Editing a nanobody against a bacterial transposase domain

The target, a bacterial transposase IS200-like domain-containing protein: MARPLRIQHEGAFYHVTSRGNERKRIFFSKADYDRFKTYLEEAREKYAYRLHCYVLMPNHYHLLIETPGGNLSKVMHYINGSYTNYINRRKGRTGHLFQYPWGQPLT

The starting nanobody (VHH): QVQLVESGGGLVRTGGSLRLSCAASGSISSLYLMKWYRQAPGLQREWIATITFNGRVIYASSVEGRFTGSRENEETVYLYLNNLEPEDTAVYYCEVTDLVRDENYWGQGTQVTVSS

Folding the sequences together gives this model.
């Protein structure tokens, strides 16, 4: 079979929500927001997704994202994983920063 | 509290058109998404379109080119349904997601029936 019919020929659109464990903050300073945006850009270069809009709040974020390659799980793993590692080093913590699985309201 | 009211549904013949509206009342932040869904009997609810707070409209492939979403004002959006077919028969729902509060709200739905 050459390709999955719809996923390979169409971008899939997702409304993604990620929030901190126990509703705790995930962004503590401007530097944290800026670092997260860096990981967004790195993920975009690596996985070629399109970002239609986003909102970053102290204890959660939303993305409206299009993944032409059908690779949302890889994209989100990179973004949340990279940011969690950054925060863990910065705050001297271990373990997960975000609730798992990330929230994905129907698009 | 946010309340959503859909309207504009009805009975229409194949090839016809309808305009649905969704009016929001109550306290919504300025950062929100307005979404249209539909649910045919016996099927799962299907996403149709999203209207973003920055004015972009994104469509599901099943309706792209036939349906057009637009924003009338801060409280009201439309969905224009064109070239309707019997397969478009469903209850059409409006959903709002308040991105600041991380909350969502649903309307009661409006019935669209497309006859042969």
């Amino acid at each position: 079979m050459a390709r999955p019919l719809r996923i390979q020929h169409e971008g899939a659109f997702y409304h993604v929500t990620s929030r901190g464990n126990e509703r705790k903050r995930i962004f503590f300073s401007k530097a944290d927001y800026d670092r997260f945006k860096t990981y967004l850009e790195e993920a975009r270069e690596k996985y070629a997704y399109r970002l239609h809009c986003y909102v970053l709040m102290p204890n959660h974020y939303h993305l409206l994202i299009e993944t032409p390659g059908g690779n949302l799980s890889k994209v989100m793993h990179y973004i949340n994983g990279s940011y969690t590692n950054y925060i863990n080093r910065r705050k001297g913590r271990t373990g997960h920063l975000f609730q798992y699985p990330w929230g994905q309201p129907l698009t | 509290q946010v309340q959503l009211v859909e309207s504009g549904g009805g009975l229409v013949r194949t090839g016809g058109s309808l305009r649905l509206s969704c009016a929001a009342s109550g306290s919504i932040s300025s950062l929100y998404l307005m979404k249209w869904y539909r649910q045919a009997p016996g099927l799962q609810r299907e996403w149709i379109a999203t209207i973003t707070f920055n004015g972009r409209v994104i469509y599901a492939s099943s309706v792209e080119g036939r349906f057009t979403g637009s924003r009338e004002n801060e409280e009201t959006v439309y969905l224009y349904l064109n070239n309707l077919e019997p397969e478009d028969t469903a209850v059409y729902y409006c959903e709002v997601t308040d991105l600041v509060r991380d909350e969502n709200y649903w309307g009661q739905g409006t019935q669209v029936t497309v006859s042969s």

The site lies mostly on the target's strands, where hydrophobic F13, V55, M57 and L64 sit among histidines H15, H52, H60 and H62, with C53 and positively charged R19 also in reach. The nanobody meets it with all three CDR loops and some framework. Residues are numbered sequentially along each chain, not by an antibody scheme, and every edit is in the binder.

All structures and binding outcomes here come from computation, not measurement. Each round is compared with the parent sequence, the best design up to that point.

1. What does L99I in CDR3 do? It brings a large predicted loss, and the parent sequence stays. Binder L99 rests against target V55 and H62, while its backbone hydrogen-bonds to target H60 and H62. With isoleucine, the binder cannot be placed reliably. Isoleucine is just as hydrophobic but branches next to the backbone, so it may crowd those bonds or fit the surface poorly.

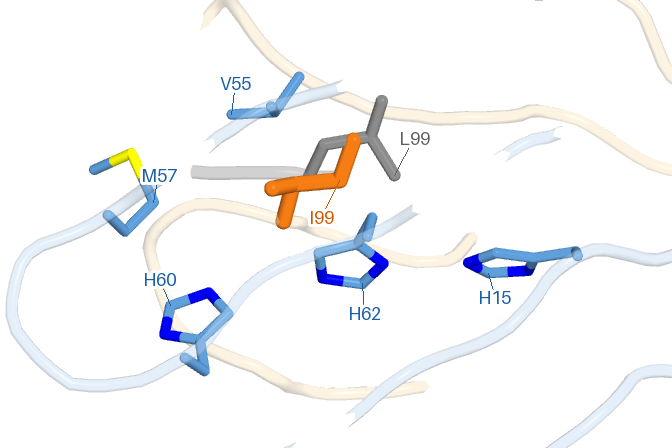
L99I near target H15, V55, M57, H60 and H62, with the old side chain gray, the new one orange and target residues blue. In every panel, a dashed line is a polar contact in that particular model; the discussion ignores those that don't recur across predictions.

2. How does L31F in CDR1 fare? The calculation favors it, and it joins the parent sequence. Both side chains lie against target V55, and the ring may cover that hydrophobic residue more fully. The other changes do not explain the gain: binder I58 loses touch with target H52, and binder R56 comes near the like charge of target R50.

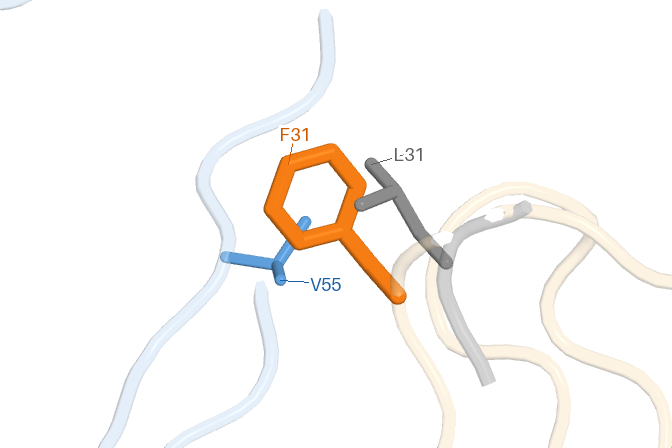
L31F beside target V55.

3. What happens with T97A and D102E, both in CDR3? The modelled interaction gets much weaker, so neither is kept. Alanine gives up the threonine's packing on target H15. Glutamate retains the aspartate's salt bridge to target R19 and contact with H60, but loses the hydrogen bond to H62, and the binder shifts. Keeping the charge is not enough here, though either edit could be responsible.

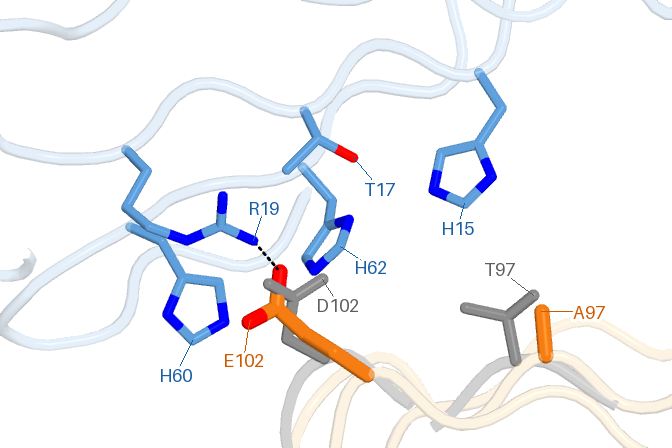
D102E and T97A with target H15, T17, R19, H60 and H62.

4. What about T52M and F53Y in CDR2, together with L99I? This set underperforms badly in silico and is dropped. In the parent sequence, binder T52 and F53 both touch target C53, and F53 also reaches target V55. The variant has no dependable pose. L99I had that effect alone, so the round says little about the CDR2 edits.

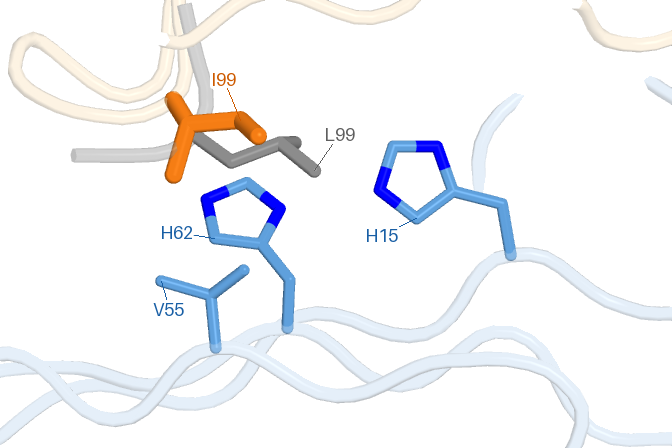
L99I with target H15, V55 and H62.

5. Where do V100G and D102E in CDR3 lead? To a large predicted loss, leaving the parent sequence unchanged. Glycine has no side chain to replace the valine against target M57, and glutamate again holds target R19 but misses H62. Binder K35 and L99 also lose hydrogen bonds to target H15 and H60, respectively, and binder T97 leaves H15. A more flexible loop with a longer acid may sit less precisely, but the two effects cannot be separated.

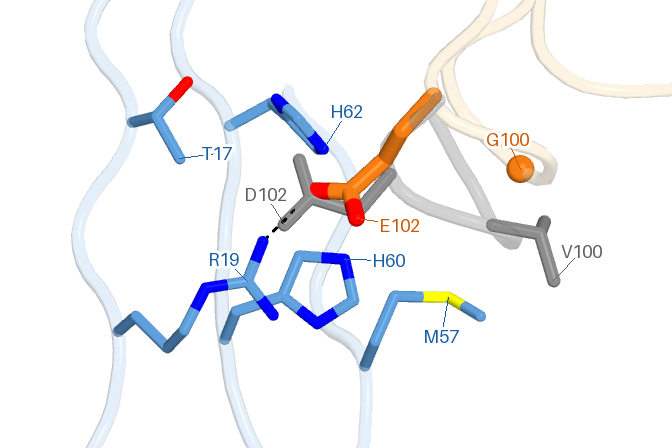
D102E and V100G with target T17, R19, M57, H60 and H62.

6. How do T50I in CDR2 and D102L in CDR3 perform? The pair is strongly disfavored by the calculation and is set aside. Isoleucine packs against target L64 and L106, which threonine only grazes. Leucine stays on target H60 but can form neither the salt bridge to R19 nor the hydrogen bond to H62, and the pose moves. Losing those polar links plausibly outweighs any added packing.

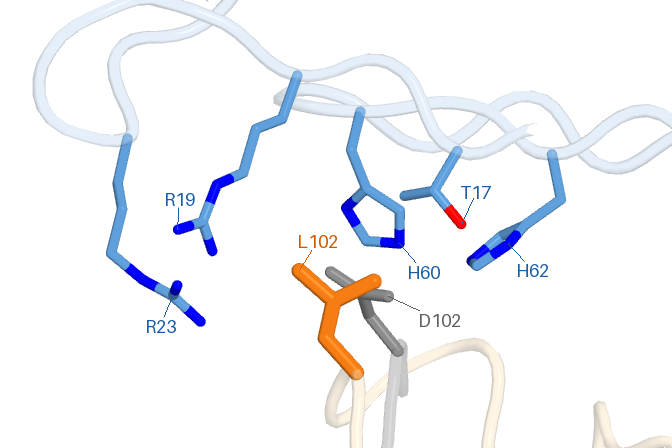
D102L with target T17, R19, R23, H60 and H62.

7. What comes of I58M in CDR2? Predicted binding is essentially level, so the parent sequence keeps isoleucine. The longer, flexible methionine preserves contact with target F13 and L64 and extends to H52, while binder D102 picks up a salt bridge to target R23. Either hydrophobic side chain seems to suit this patch, and added contacts need not mean a predicted gain.

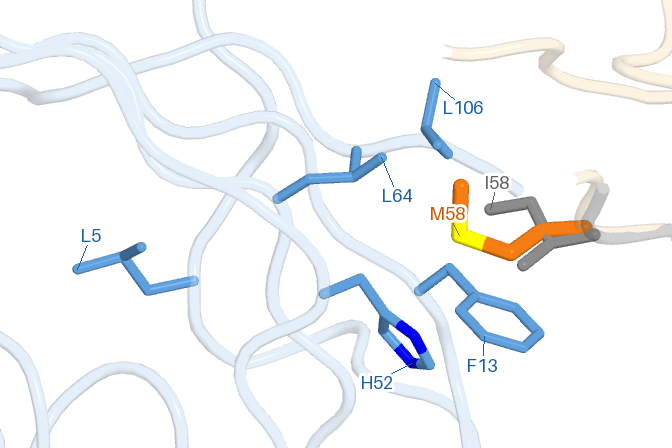
I58M among target L5, F13, H52, L64 and L106.

8. What is the effect of R56P and V57P in CDR2, with T97L in CDR3? The modelled interaction weakens sharply, and all three are discarded. Beforehand, binder R56 lies on target H52, binder T97 lies on target H15, and binder V57 has no stable partner. Afterward, no trustworthy pose emerges. Adjacent prolines could distort CDR2, or leucine could be too bulky beside target H15.

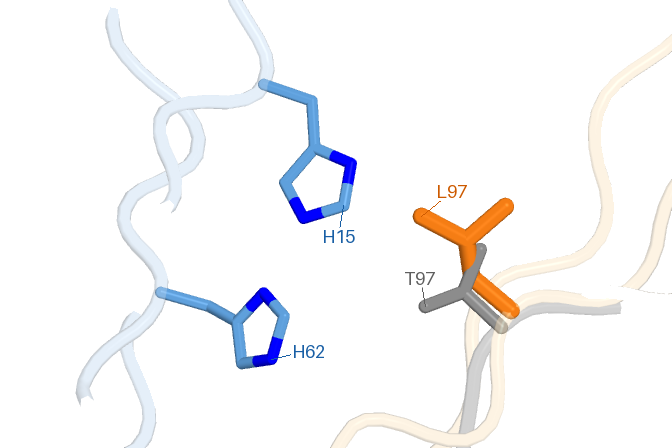
T97L with target H15 and H62.

9. And N54P and V57L in CDR2, with T97L? These also underperform heavily in silico and are not carried forward. Binder N54 only brushes target H52 and C53 in the parent sequence, and the variant's placement is too uncertain to read contacts from. T97L is common to this round and the previous one, but both also put proline into CDR2, so the cause stays open.

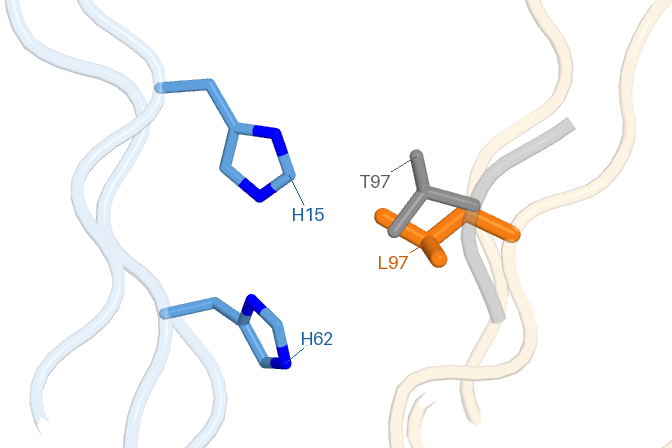
T97L beside target H15 and H62.

10. What does Y59V in CDR2 change? It causes a large predicted loss, and the tyrosine stays. Neither residue touches the target consistently, so direct contacts do not explain the result. Framework residue W47 of the binder does lose its packing on target L106, which suggests that the tyrosine may support neighboring parts of the binding surface.

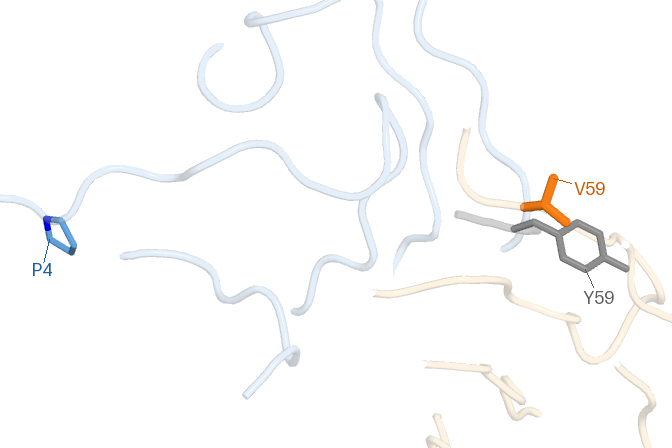
Y59V with target P4.

11. How do T50V and R56K in CDR2 fare? Together they outperform the parent sequence in silico, and both are adopted. Valine replaces threonine's hydroxyl with a methyl group, and a glancing contact becomes real packing on hydrophobic target L64. Lysine stays against target H52, adds a hydrogen bond to it, and avoids the arginine's close approach to target R50. Binder I58 also regains target H52, and binder D102 pairs with target R23. Better packing and less repulsion could both help, but neither edit is tested alone.

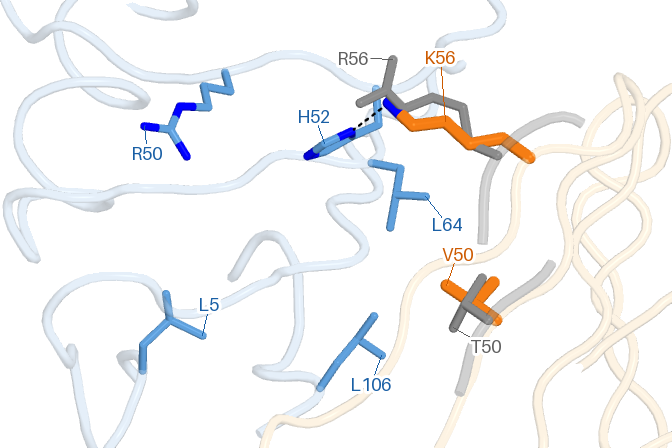
R56K and T50V with target L5, R50, H52, L64 and L106.

12. What follows from F31K and M34F in CDR1, plus I58M in CDR2? A predicted gain, and all three enter the parent sequence. Lysine packs on target V55 as phenylalanine did, presumably through its hydrocarbon stem. Position 34 has no steady contact in either form, and methionine at 58 touches the same target F13, H52 and L64 as isoleucine. Binder N54 gains a hydrogen bond to the backbone of target H52, while binder K56 loses its own bond to that residue. I58M was neutral in an earlier background, and these contacts do not reveal which edit helps.

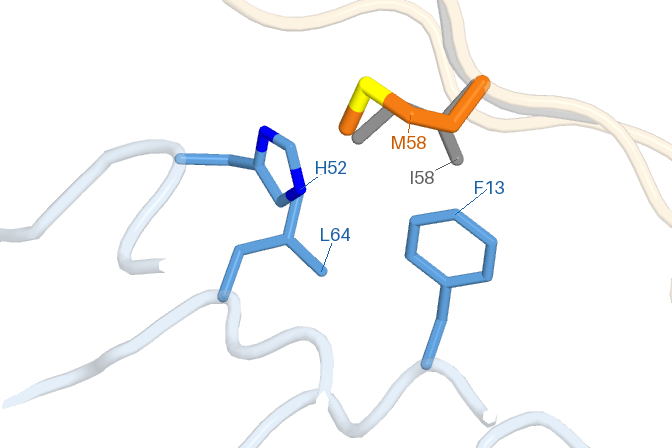
I58M with target F13, H52 and L64.

13. What does F53L in CDR2 do? The calculation disfavors it, so phenylalanine remains. The ring spans target C53 and V55, whereas the smaller leucine barely reaches V55. Binder K31 also leaves target V55, and although binder K56 and L99 gain hydrogen bonds, binder N54 and D102 lose theirs to target H52 and H62. A broad ring probably fills this patch better and steadies its neighbors.

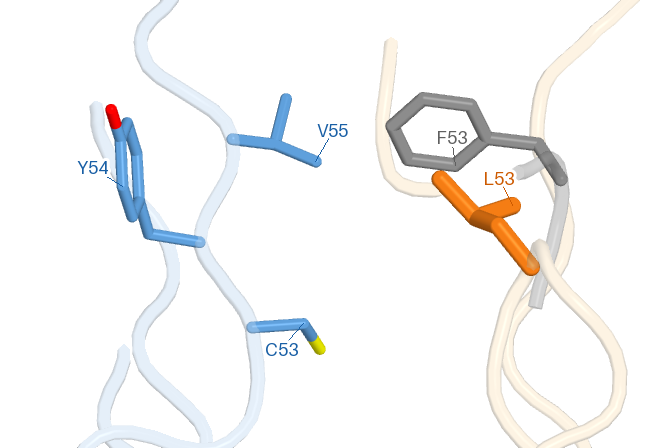
F53L with target C53, Y54 and V55.

14. How does D102Y in CDR3 perform? The modelled interaction gets far weaker, and the edit is dropped. Tyrosine spreads over target T17, R19, H60 and H62, but forfeits the salt bridge to R19 and the aspartate's hydrogen bond to H62. Because this edit stands alone, it is the clearest sign that this polar corner favors a short acid over broad packing.

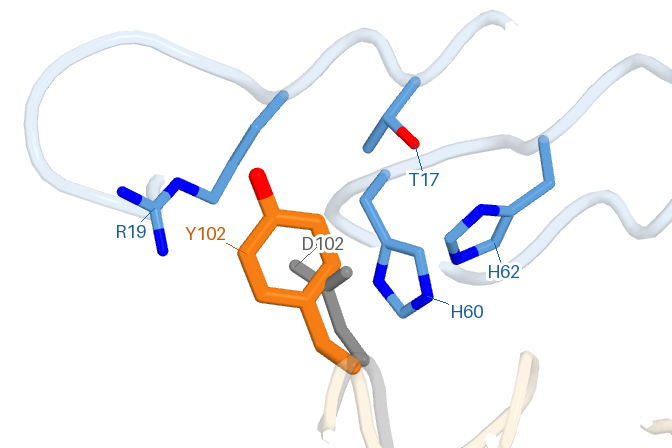
D102Y with target T17, R19, H60 and H62.

15. What happens with L33I in CDR1 and F53L in CDR2? The result is a large predicted loss, and the parent sequence holds. At 33, isoleucine contacts target L64 instead of the leucine's partner, H15. Leucine at 53 again gives up target C53 and most of its hold on V55. The loss exceeds that of F53L alone, suggesting that L33I adds a cost, perhaps by uncovering target H15.

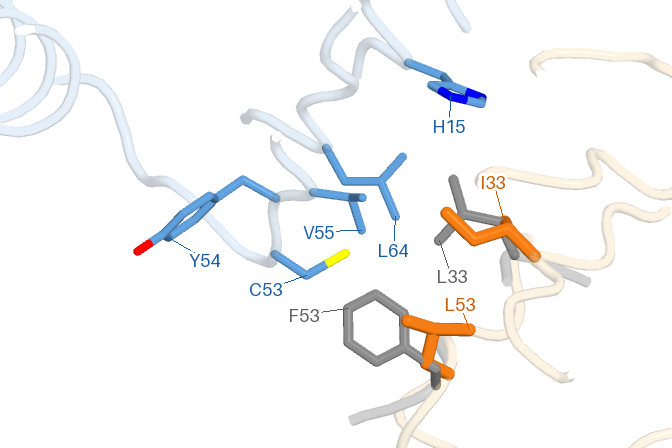
L33I and F53L with target H15, C53, Y54, V55 and L64.

16. What about L33E in CDR1, Y59V in CDR2 and D102N in CDR3? The combination is heavily disfavored by the calculation and is not kept. No reliable pose is found. The edits put a charge where leucine packed on target H15, remove a tyrosine that now skims target F13, and neutralize the partner of target R19. Y59V was already costly alone, so the shares of the other two are unknown.

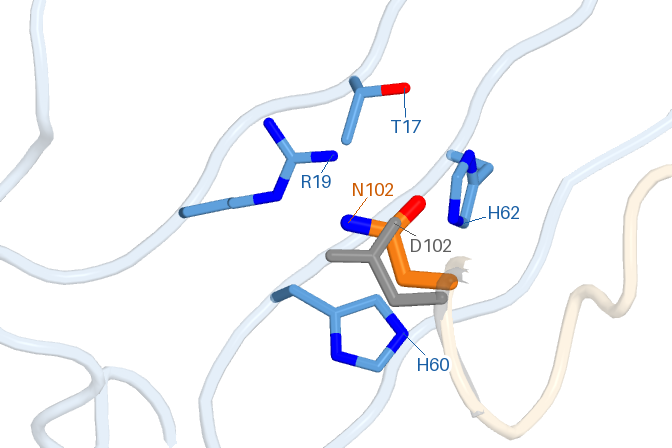
D102N, with the variant laid onto the earlier design's pose, near target T17, R19, H60 and H62.

17. What comes of K56R in CDR2? The prediction hardly moves, and the parent sequence retains lysine. Lysine only grazes target L51 and H52 here, while arginine packs on H52 and hydrogen-bonds to it. That extra contact brings no clear benefit, so either basic residue appears acceptable in this background.

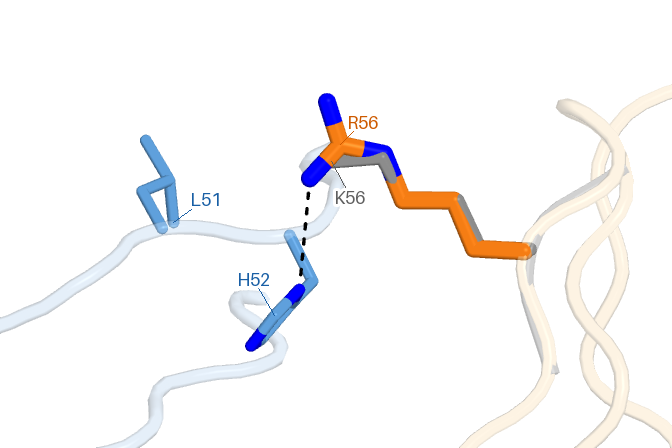
K56R with target L51 and H52.

The best design overall comes from round 12. It differs from the start by L31K, M34F, T50V, R56K and I58M, with a large predicted gain and a confidently modelled interface.

Its sequence: QVQLVESGGGLVRTGGSLRLSCAASGSISSKYLFKWYRQAPGLQREWIAVITFNGKVMYASSVEGRFTGSRENEETVYLYLNNLEPEDTAVYYCEVTDLVRDENYWGQGTQVTVSS

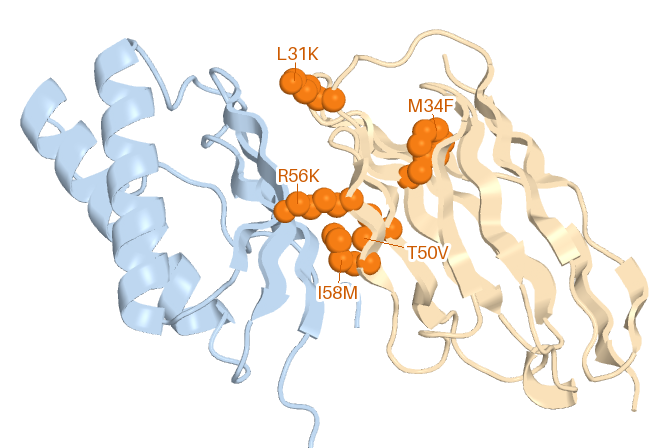
The final complex, with the target pale blue, the binder pale orange and side chains that differ from the start as orange spheres.

What does this target want from a binder? In CDR3, the predictions favor leucine at 99, against target V55 and H62 with its backbone bonded to H60, and aspartate at 102, linking target R19 and H62. Binder T97 on target H15 and V100 on target M57 also appear worth keeping, though they are changed only alongside other edits.

In the other loops, the predictions favor an aromatic ring at 53 over target C53 and V55, leucine at 33 beside target H15, and tyrosine at 59 despite its scant direct contact. Hydrophobic residues at 50 and 58 suit the region around target L64 and F13. Binder K35 on target H15 and W47 on target F13, L106 and T107 complete the surface but are never varied. There is more freedom at 31, where phenylalanine and lysine both cover target V55, at 56 (lysine or arginine) and at 58 (isoleucine or methionine).

The predictions argue against isoleucine at 99, smaller side chains at 53 or 59, and replacing the aspartate at 102. Prolines in CDR2 and a longer acid at 102 are suspect too, although that evidence comes only from combined edits.